# Fitting a nanobody to an acyl-CoA dehydrogenase helix

A phenylalanine projects from a helix of our target, a sequence from a Nocardioides acyl-CoA dehydrogenase. Around it lie isoleucine, leucine and methionine side chains, bordered by a glutamate and several arginines. The binder is a 122-residue nanobody.

Target: MTALPSPHLLDTLGTAVDARLGADHPDRAFTIKLCAEAIGFSWILSRRMPDGHVGRRARTSAALLLELAFPEMRAGVRHQLSVACEIIATGAHVPLTD

Starting nanobody: QVQLVESGGGLVQAGGSLRLSCAASGSIDSSFYFGWYRQAPGKQRELVAVIDRSGLIYYADSVEGRSTISSDNAKNTVYLQLSSLKPEDTAVYYCNAFRVDRETWDTVEDYWGQGTQVTVSS

Predicted complex (target, then binder):
């Protein structure tokens, strides 16, 4: 099965980000954007060279982006967000439809 | 059309370092990803590192901590610095430039260099 980037990815990320930052967090939208970029980057590379690492690659990319953008964020929160990206990237394998 | 020319390969002792360069020419814009791949004898080609024009970087586990990818966008040149080289790093290293369809993530342009040999002796 092959996942596509979609509005459903952003909704899923929104739920995950809200669970870790709170829905009213001032960095909510930017955090969602960074996480979506990490997941998308991992999927782009996986489609070119399938290696079974889409989840771990998404986690690693998210950790790098979050560290650069939010060095003052608690390291545990950045870690939780990066793990959420891993889960979403592997669980976002939605059938190509429609 | 994009043309890619690698340089900097060679024979090096284990523990040594090399800097690979990839000069790109032709119709290149900010939507391209640049990467280094390698192929050891008898093995499939594998990803080493990828960088986009905005600076997002990925390294394969096998080279993380021992490699640095960078770009000089003014010169359309991408570099791969390899350090602490091991015999298992022996391979032909290929420069790659590619673009994707942003809705499907499928590759829509895909350019490869001729490769540069890296040989690490023990």
């Amino acid at each position: 099965m092959t996942a596509l980037p979609s509005p459903h990815l952003l909704d899923t990320l929104g739920t995950a980000v809200d669970a870790r930052l709170g829905a009213d967090h001032p960095d909510r939208a930017f955090t969602i954007k960074l996480c979506a970029e990490a997941i998308g980057f991992s999927w782009i590379l996986s489609r070119r060279m399938p290696d079974g690492h889409v989840g771990r690659r998404a986690r690693t990319s998210a950790a790098l982006l979050l560290e650069l953008a939010f060095p003052e964020m608690r390291a545990g929160v950045r870690h939780q967000l990066s793990v959420a990206c891993e889960i979403i990237a592997t669980g976002a394998h939605v059938p190509l439809t429609d | 059309q994009v043309q890619l020319v690698e340089s900097g390969g060679g024979l090096v002792q284990a523990g040594g370092s090399l800097r690979l360069s990839c000069a790109a020419s032709g119709s290149i814009d900010s939507s391209f990803y640049f990467g280094w791949y390698r192929q050891a004898p008898g093995k499939q080609r594998e990803l080493v590192a990828v960088i986009d024009r905005s600076g997002l970087i990925y390294y394969a586990d096998s080279v993380e901590g021992r490699s640095t990818i960078s770009s000089d966008n003014a010169k359309n040149t991408v570099y791969l610095q390899l350090s602490s080289l091991k015999p298992e790093d022996t391979a032909v290293y290929y420069c790659n430039a590619f673009r994707v369809d942003r809705e499907t993530w499928d590759t829509v342009e895909d350019y490869w260099g001729q490769g540069t040999q890296v040989t690490v002796s023990s």

Every structure and binding outcome here is computed, not measured. Numbering runs sequentially along each chain, without an antibody scheme. Substitutions are always in the binder, and each variant is built on and compared with the incumbent, the best design so far. Substitutions come in pairs, so explanations are inferences.

## CDR2 and the hydrophobic patch

Is complex formation favoured or disfavoured by L56V+Y58F? Both original residues rest against target F41, with L56 also reaching target L65, and Y58 reaching target L45 and R57.

Prediction: Disfavoured. The model cannot place this variant reliably, so its contacts are unknown. Shortening the leucine or removing the tyrosine hydroxyl may loosen the fit around F41.

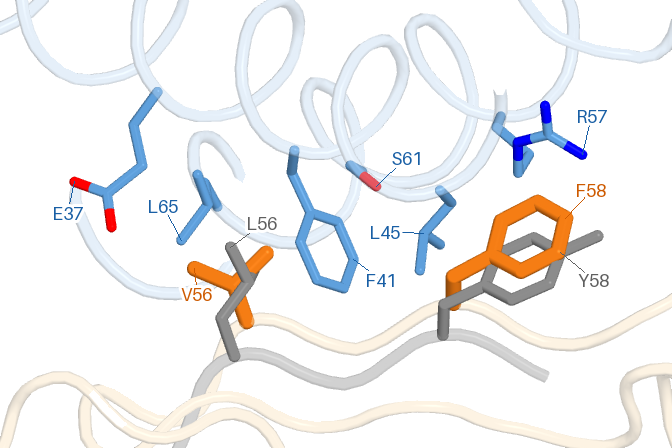
L56V and Y58F near target F41, L45, R57 and L65, with old side chains gray, new ones orange and target residues blue. Dashes in these pictures mark polar contacts in a single prediction; a bond that most other predictions lack is treated as absent in the text.

We need a binder at least as good as the incumbent. Does Y58W+D106E clear that bar? Y58 lies against target F41, L45 and R57, while D106 in CDR3 forms a salt bridge with target R47.

Prediction: Yes, and it surpasses it. W58 keeps F41 and L45 and meets target M49 instead of R57, whereas E106 only grazes R47. The broader ring plausibly suits this greasy surface. Both substitutions carry forward.

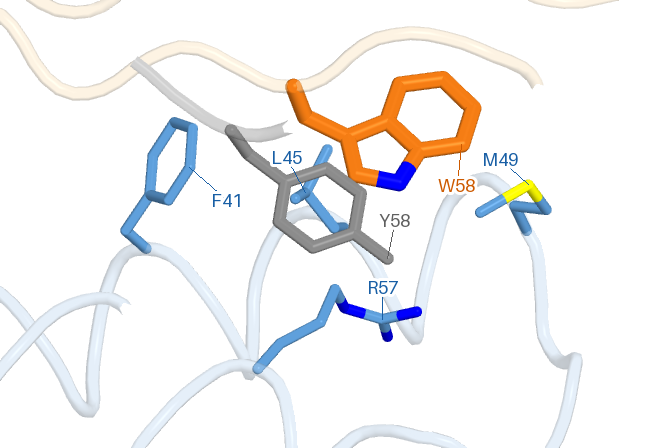
Y58W beside target F41, L45, M49 and R57.

How does W58Y+E103Y stack up against the incumbent? W58 covers target F41, L45 and M49, and E103 has no lasting partner.

Prediction: Behind it. Y58 touches the same residues, and Y103 adds contact with target S6 and P7. The contacts do not explain the decline, though tyrosine offers less nonpolar surface than tryptophan.

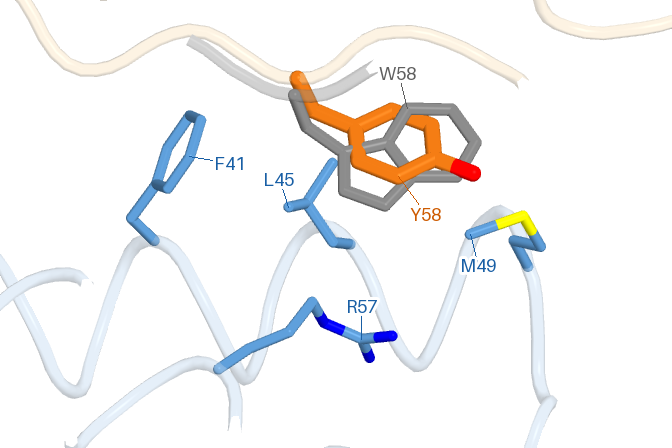
W58Y beside target F41, L45 and M49.

True or false: D52F+L56D and the incumbent bind about equally? D52 touches target F41 and sits near the like-charged target E37. L56 nestles among target F41, S61 and L65.

Prediction: False; the variant binds far worse. No dependable binding arrangement emerges. Placing a carboxylate among nonpolar side chains is probably costly, and F52 may add crowding.

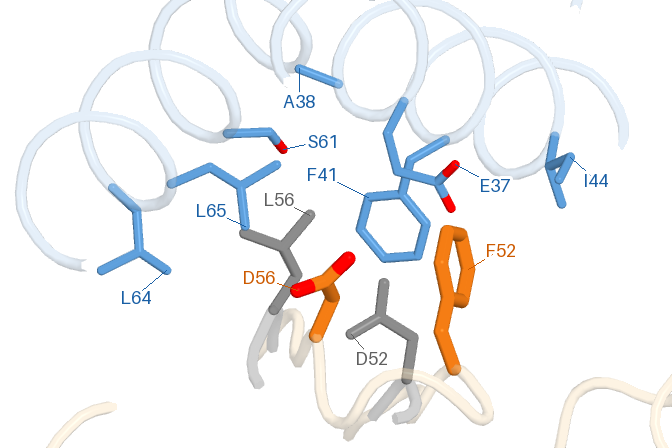
D52F and L56D near target E37, F41, S61 and L65.

How does S31N+S54L look for binding? S31 in CDR1 makes no regular contact, and S54 just brushes target E37 and L65.

Prediction: Promising; binding improves. L54 settles against both residues, binder E106 now leans on target R47, and N31 stays uninvolved. Leucine probably fills space that serine leaves open. Both substitutions join the incumbent.

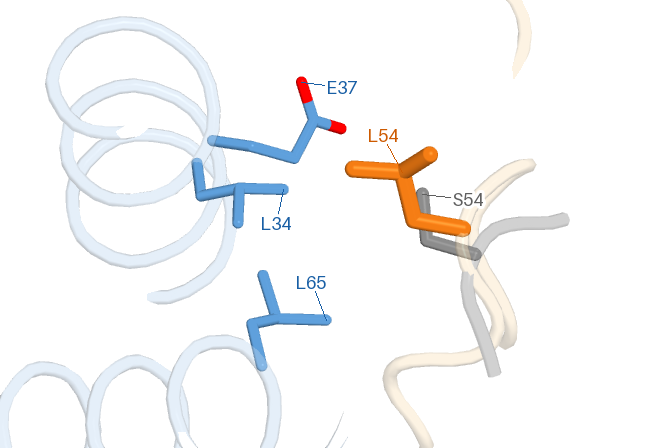
S54L beside target L34, E37 and L65.

## The central helix and its charged borders

Is W58Y+V100T bad news for binding? W58 spans target F41, L45 and M49, and V100 in CDR3 rests on target I44.

Prediction: Yes, binding suffers greatly. Both replacements keep those partners, and Y58 adds target R57, but binder T104 loses a backbone hydrogen bond to target R47. Beyond the smaller ring, threonine may hurt by bringing a hydroxyl to a nonpolar contact.

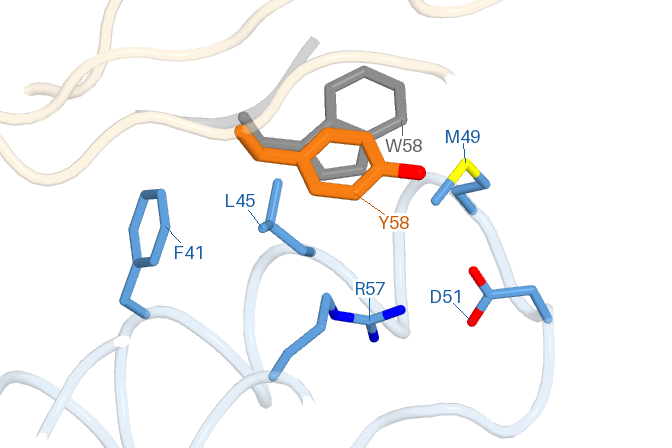
W58Y among target F41, L45, M49 and R57.

Does D52N+D110E favour or disfavour complex formation? D52 lies against target F41 and close to target E37, while D110 pairs with target R48.

Prediction: It favours it. N52 only skims F41, and E110 keeps the salt bridge. Binder V50 leaves F41, and binder T104 and E106 lose their holds on target R47. Relieving repulsion with E37 may outweigh these losses, although the longer acid could also help. This becomes the incumbent.

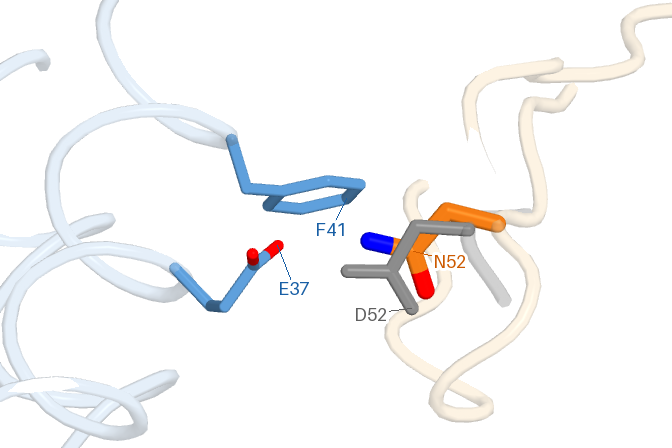
D52N beside target E37 and F41.

Does N52F+L56S at least match the incumbent? N52 lightly touches target F41, and L56 fits against target F41, S61 and L65.

Prediction: No, it falls far short. F52 lies against target E37, and S56 hydrogen-bonds to E37 and keeps F41 but loses S61 and L65. Binder L54 leaves E37, and a backbone hydrogen bond between binder E103 and target S6 disappears. A polar contact seems a poor trade for leucine's nonpolar bulk.

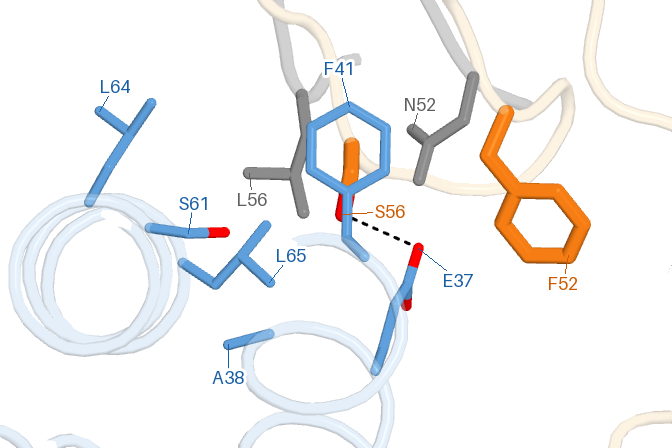
N52F and L56S near target E37, F41, S61 and L65.

Where does F98Y+R102Y stand relative to the incumbent? F98 lies across target I44 and R48. R102 rests against target E37, forms a salt bridge with it, and makes a backbone hydrogen bond to target S6.

Prediction: Far behind. Y98 keeps its partners, but Y102 hardly reaches E37, and the S6 bonds of both binder residues 102 and 103 vanish. Losing the positive charge opposite E37 is the likelier cause.

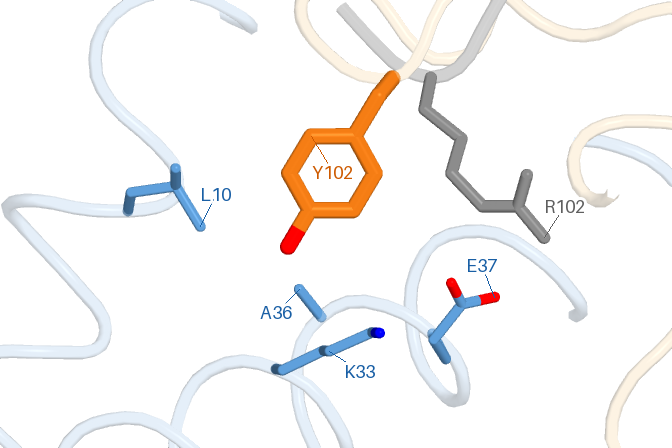
R102Y near target K33, A36 and E37.

Claim: N52W+F98D binds about as well as the incumbent. Is that true? N52 sits at the edge of target F41, and F98 covers target I44 and R48.

Prediction: False; it binds much worse. W52 meets F41 and hydrogen-bonds to target E37, while D98 and binder R53 gain salt bridges to R48 and E37, respectively. However, D98 abandons I44, binder Y33 leaves F41, and binder T107 loses its bond to R48. New ion pairs apparently cannot replace the nonpolar cover.

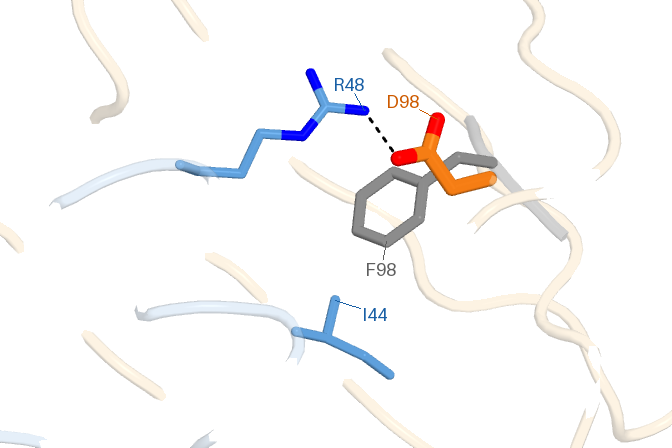
F98D beside target I44 and R48.

## The CDR2 and CDR3 loops

What is the outlook for L56Y+I57V? L56 contacts target F41, S61 and L65, while binder I57 only grazes F41.

Prediction: Poor; binding deteriorates sharply. Y56 lies against target L64 and L65, away from F41, and V57 remains marginal. Binder Y33 gains a hydrogen bond to target E37, and binder V50 returns to F41. The tyrosine ring may simply not fit the leucine's niche.

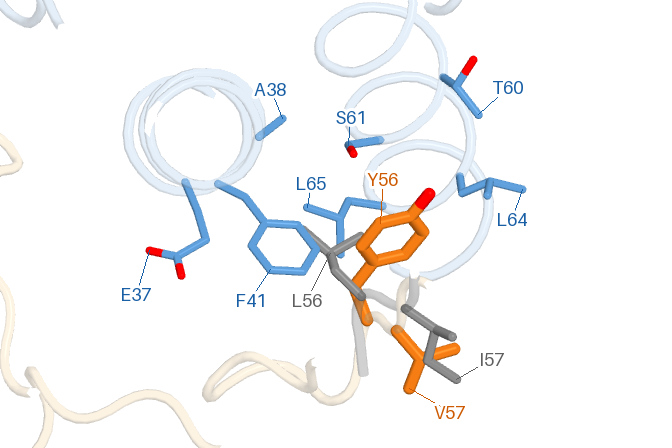
L56Y and I57V near target F41, S61, L64 and L65.

Does L56I+W105Y spell trouble for binding? L56 adjoins target F41, S61 and L65. W105 spreads over target E37, G40, W43 and I44, with a backbone hydrogen bond to target R47.

Prediction: Yes, binding drops steeply. I56 trades S61 for E37. Y105 loses E37 and the R47 bond, and binder E103 lets go of target S6. Glycine leaves room on a helix surface, which tryptophan may fill better than tyrosine; isoleucine's different branching could also matter.

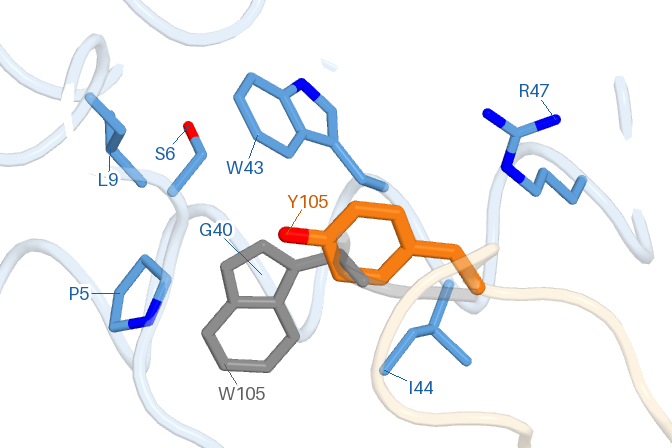
W105Y near target G40, W43, I44 and R47.

Is the complex favoured or disfavoured by F98R+E110A? F98 rests on target I44 and R48, and E110 forms a salt bridge with R48.

Prediction: Strongly disfavoured. R98 brings positive charge close to R48, and A110 makes no lasting contact. Hydrogen bonds from binder Y37 to R48 and binder E103 to target S6 also go. Repulsion has probably replaced attraction here.

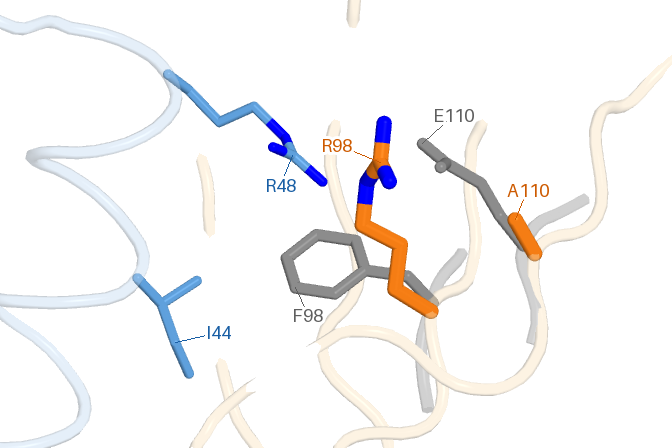
F98R and E110A beside target I44 and R48.

Is E103G+E110Y at least as good as the incumbent? E103 bonds backbone to backbone with target S6, and E110 pairs with target R48.

Prediction: No, it falls short. G103 merely brushes target S6 and P7, Y110 finds no partner, and binder Y37 loses R48. Glycine may loosen the loop, while tyrosine cannot supply the negative charge.

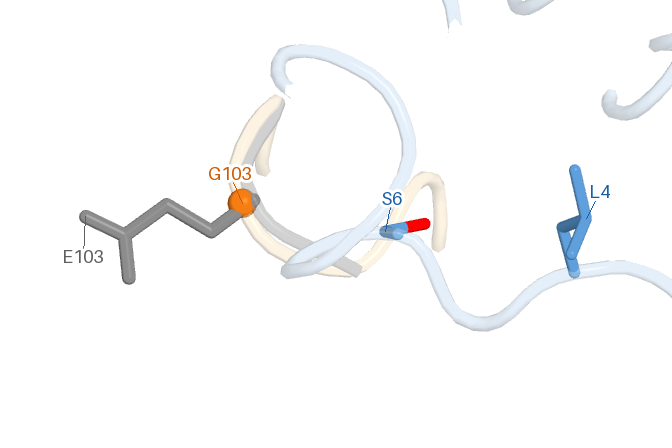
E103G near target L4 and S6.

How does V100I+W105D compare with the incumbent? V100 touches target I44, and W105 lies over target E37, G40, W43 and I44 while bonding to target R47.

Prediction: Far behind it. The nanobody shifts on the target. I100 keeps I44, and D105 retains only I44 and the backbone bond to R47. Binder E103 loses target S6. Removing the large ring probably leaves this stretch of helix poorly covered.

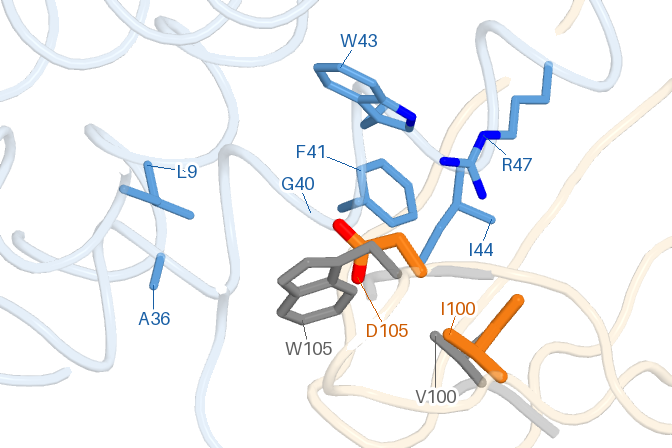
V100I and W105D near target G40, W43, I44 and R47.

## Around target L45 and I44

True or false: V50T+L54V binds about as well as the incumbent? V50 touches target L45, and L54 leans on target E37 and L65.

Prediction: False; it binds worse. T50 still meets L45, but V54 scarcely reaches either partner. Like serine before it, valine seems too short at 54, and threonine's polarity may suit L45 poorly.

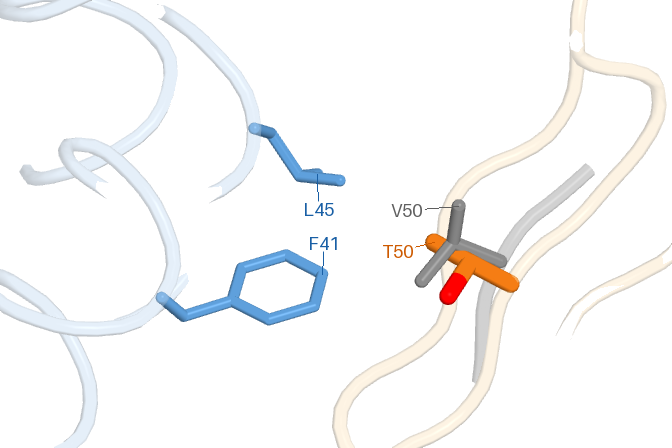
V50T beside target F41 and L45.

How promising is Y33F+N96G? Y33 in CDR1 rests against target F41 and I44, and N96 hydrogen-bonds to target R48.

Prediction: Unpromising; binding weakens. F33 keeps I44 but swaps F41 for R48, G96 has no partner, and binder F98 slips off I44. Binder V50 and N52 now meet F41. Losing the asparagine's bond and rearranging the nearby rings may both cost something.

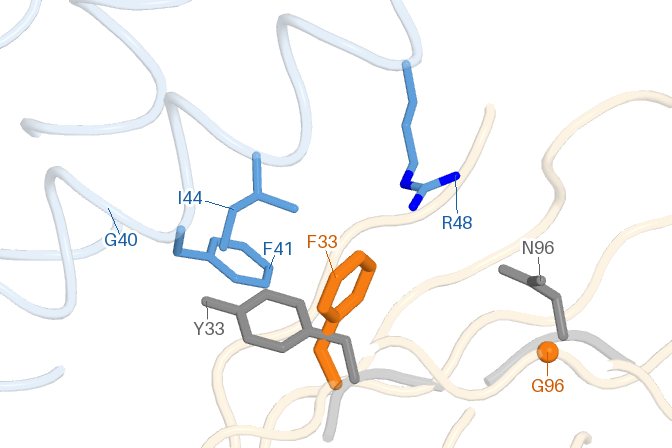
Y33F and N96G near target F41, I44 and R48.

Is I57V+F98L bad news? Binder I57 is at the fringe of target F41, and F98 spans target I44 and R48.

Prediction: Yes, binding suffers. V57 stays peripheral, and L98 keeps only R48. Hydrogen bonds from binder T107 to R48 and binder E103 to target S6 are lost. Leucine seems unable to span both partners as a flat ring does.

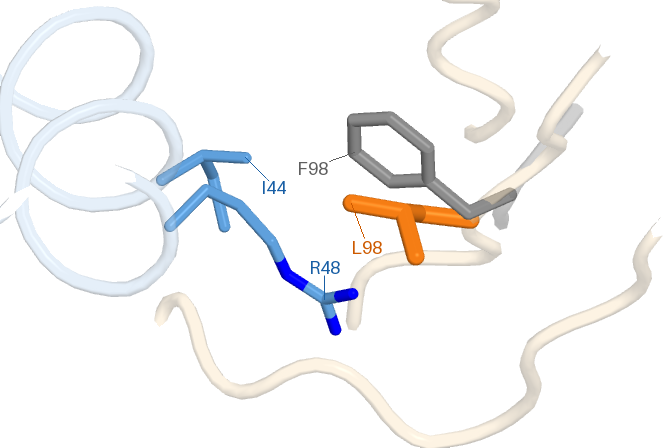
F98L beside target I44 and R48.

Does Y33F+E106D favour or disfavour the complex? Y33 contacts target F41 and I44, while E106 lightly touches target I44 and R47.

Prediction: It disfavours it. F33 keeps both partners, and D106 restores the salt bridge with R47, so the contacts leave this result unexplained. Both variants containing Y33F fall behind, hinting that the hydroxyl matters.

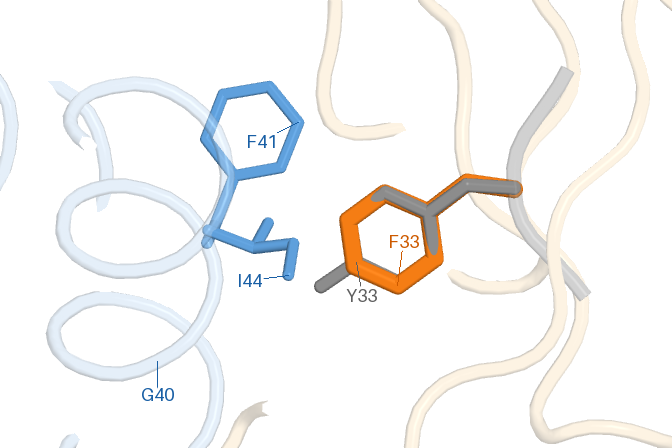
Y33F beside target G40, F41 and I44.

## What this target wants

The best design carries S31N+D52N+S54L+Y58W+D106E+D110E. It is predicted to bind far better than the starting nanobody, with a confidently modelled interface.

Final nanobody: QVQLVESGGGLVQAGGSLRLSCAASGSIDSNFYFGWYRQAPGKQRELVAVINRLGLIWYADSVEGRSTISSDNAKNTVYLQLSSLKPEDTAVYYCNAFRVDRETWETVEEYWGQGTQVTVSS

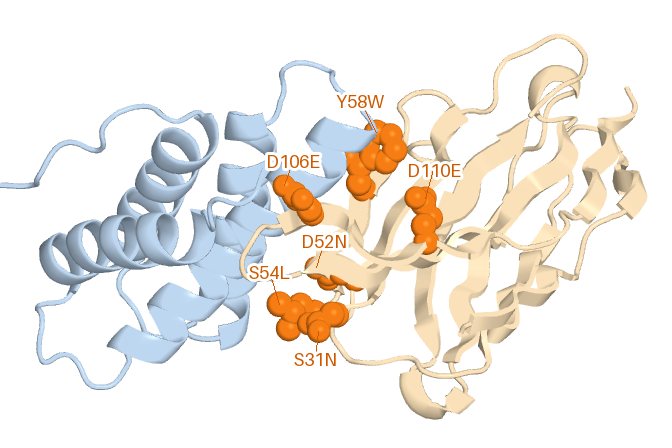
The final complex, with the target pale blue, the binder pale orange and side chains that differ from the start as orange spheres.

The predictions favour well-fitted nonpolar cover, though no substitution is tested alone. In CDR2, that means leucines at 54 and 56 against target L65, with L56 also on target F41, and V50 and W58 over target L45. Binder Y33, F98 and V100 surround target I44, while W105 lies across target G40 and W43.

At the borders, they favour complementary charge. Target E37 suits binder R102 and a small, neutral residue at 52. Target R48 suits an acid at 110, supported by hydrogen bonds from binder Y37, N96 and T107. The backbone of the loop at 102 and 103 holds target S6, whereas a salt bridge to target R47 appears dispensable.

The predictions argue against shrinking the leucines or tryptophans, putting polar groups on the hydrophobic patch, placing bulky rings at 52 or 56, and setting like charges near target E37 or R48. Above all, they favour keeping the nonpolar fit over trading it for an extra hydrogen bond or salt bridge.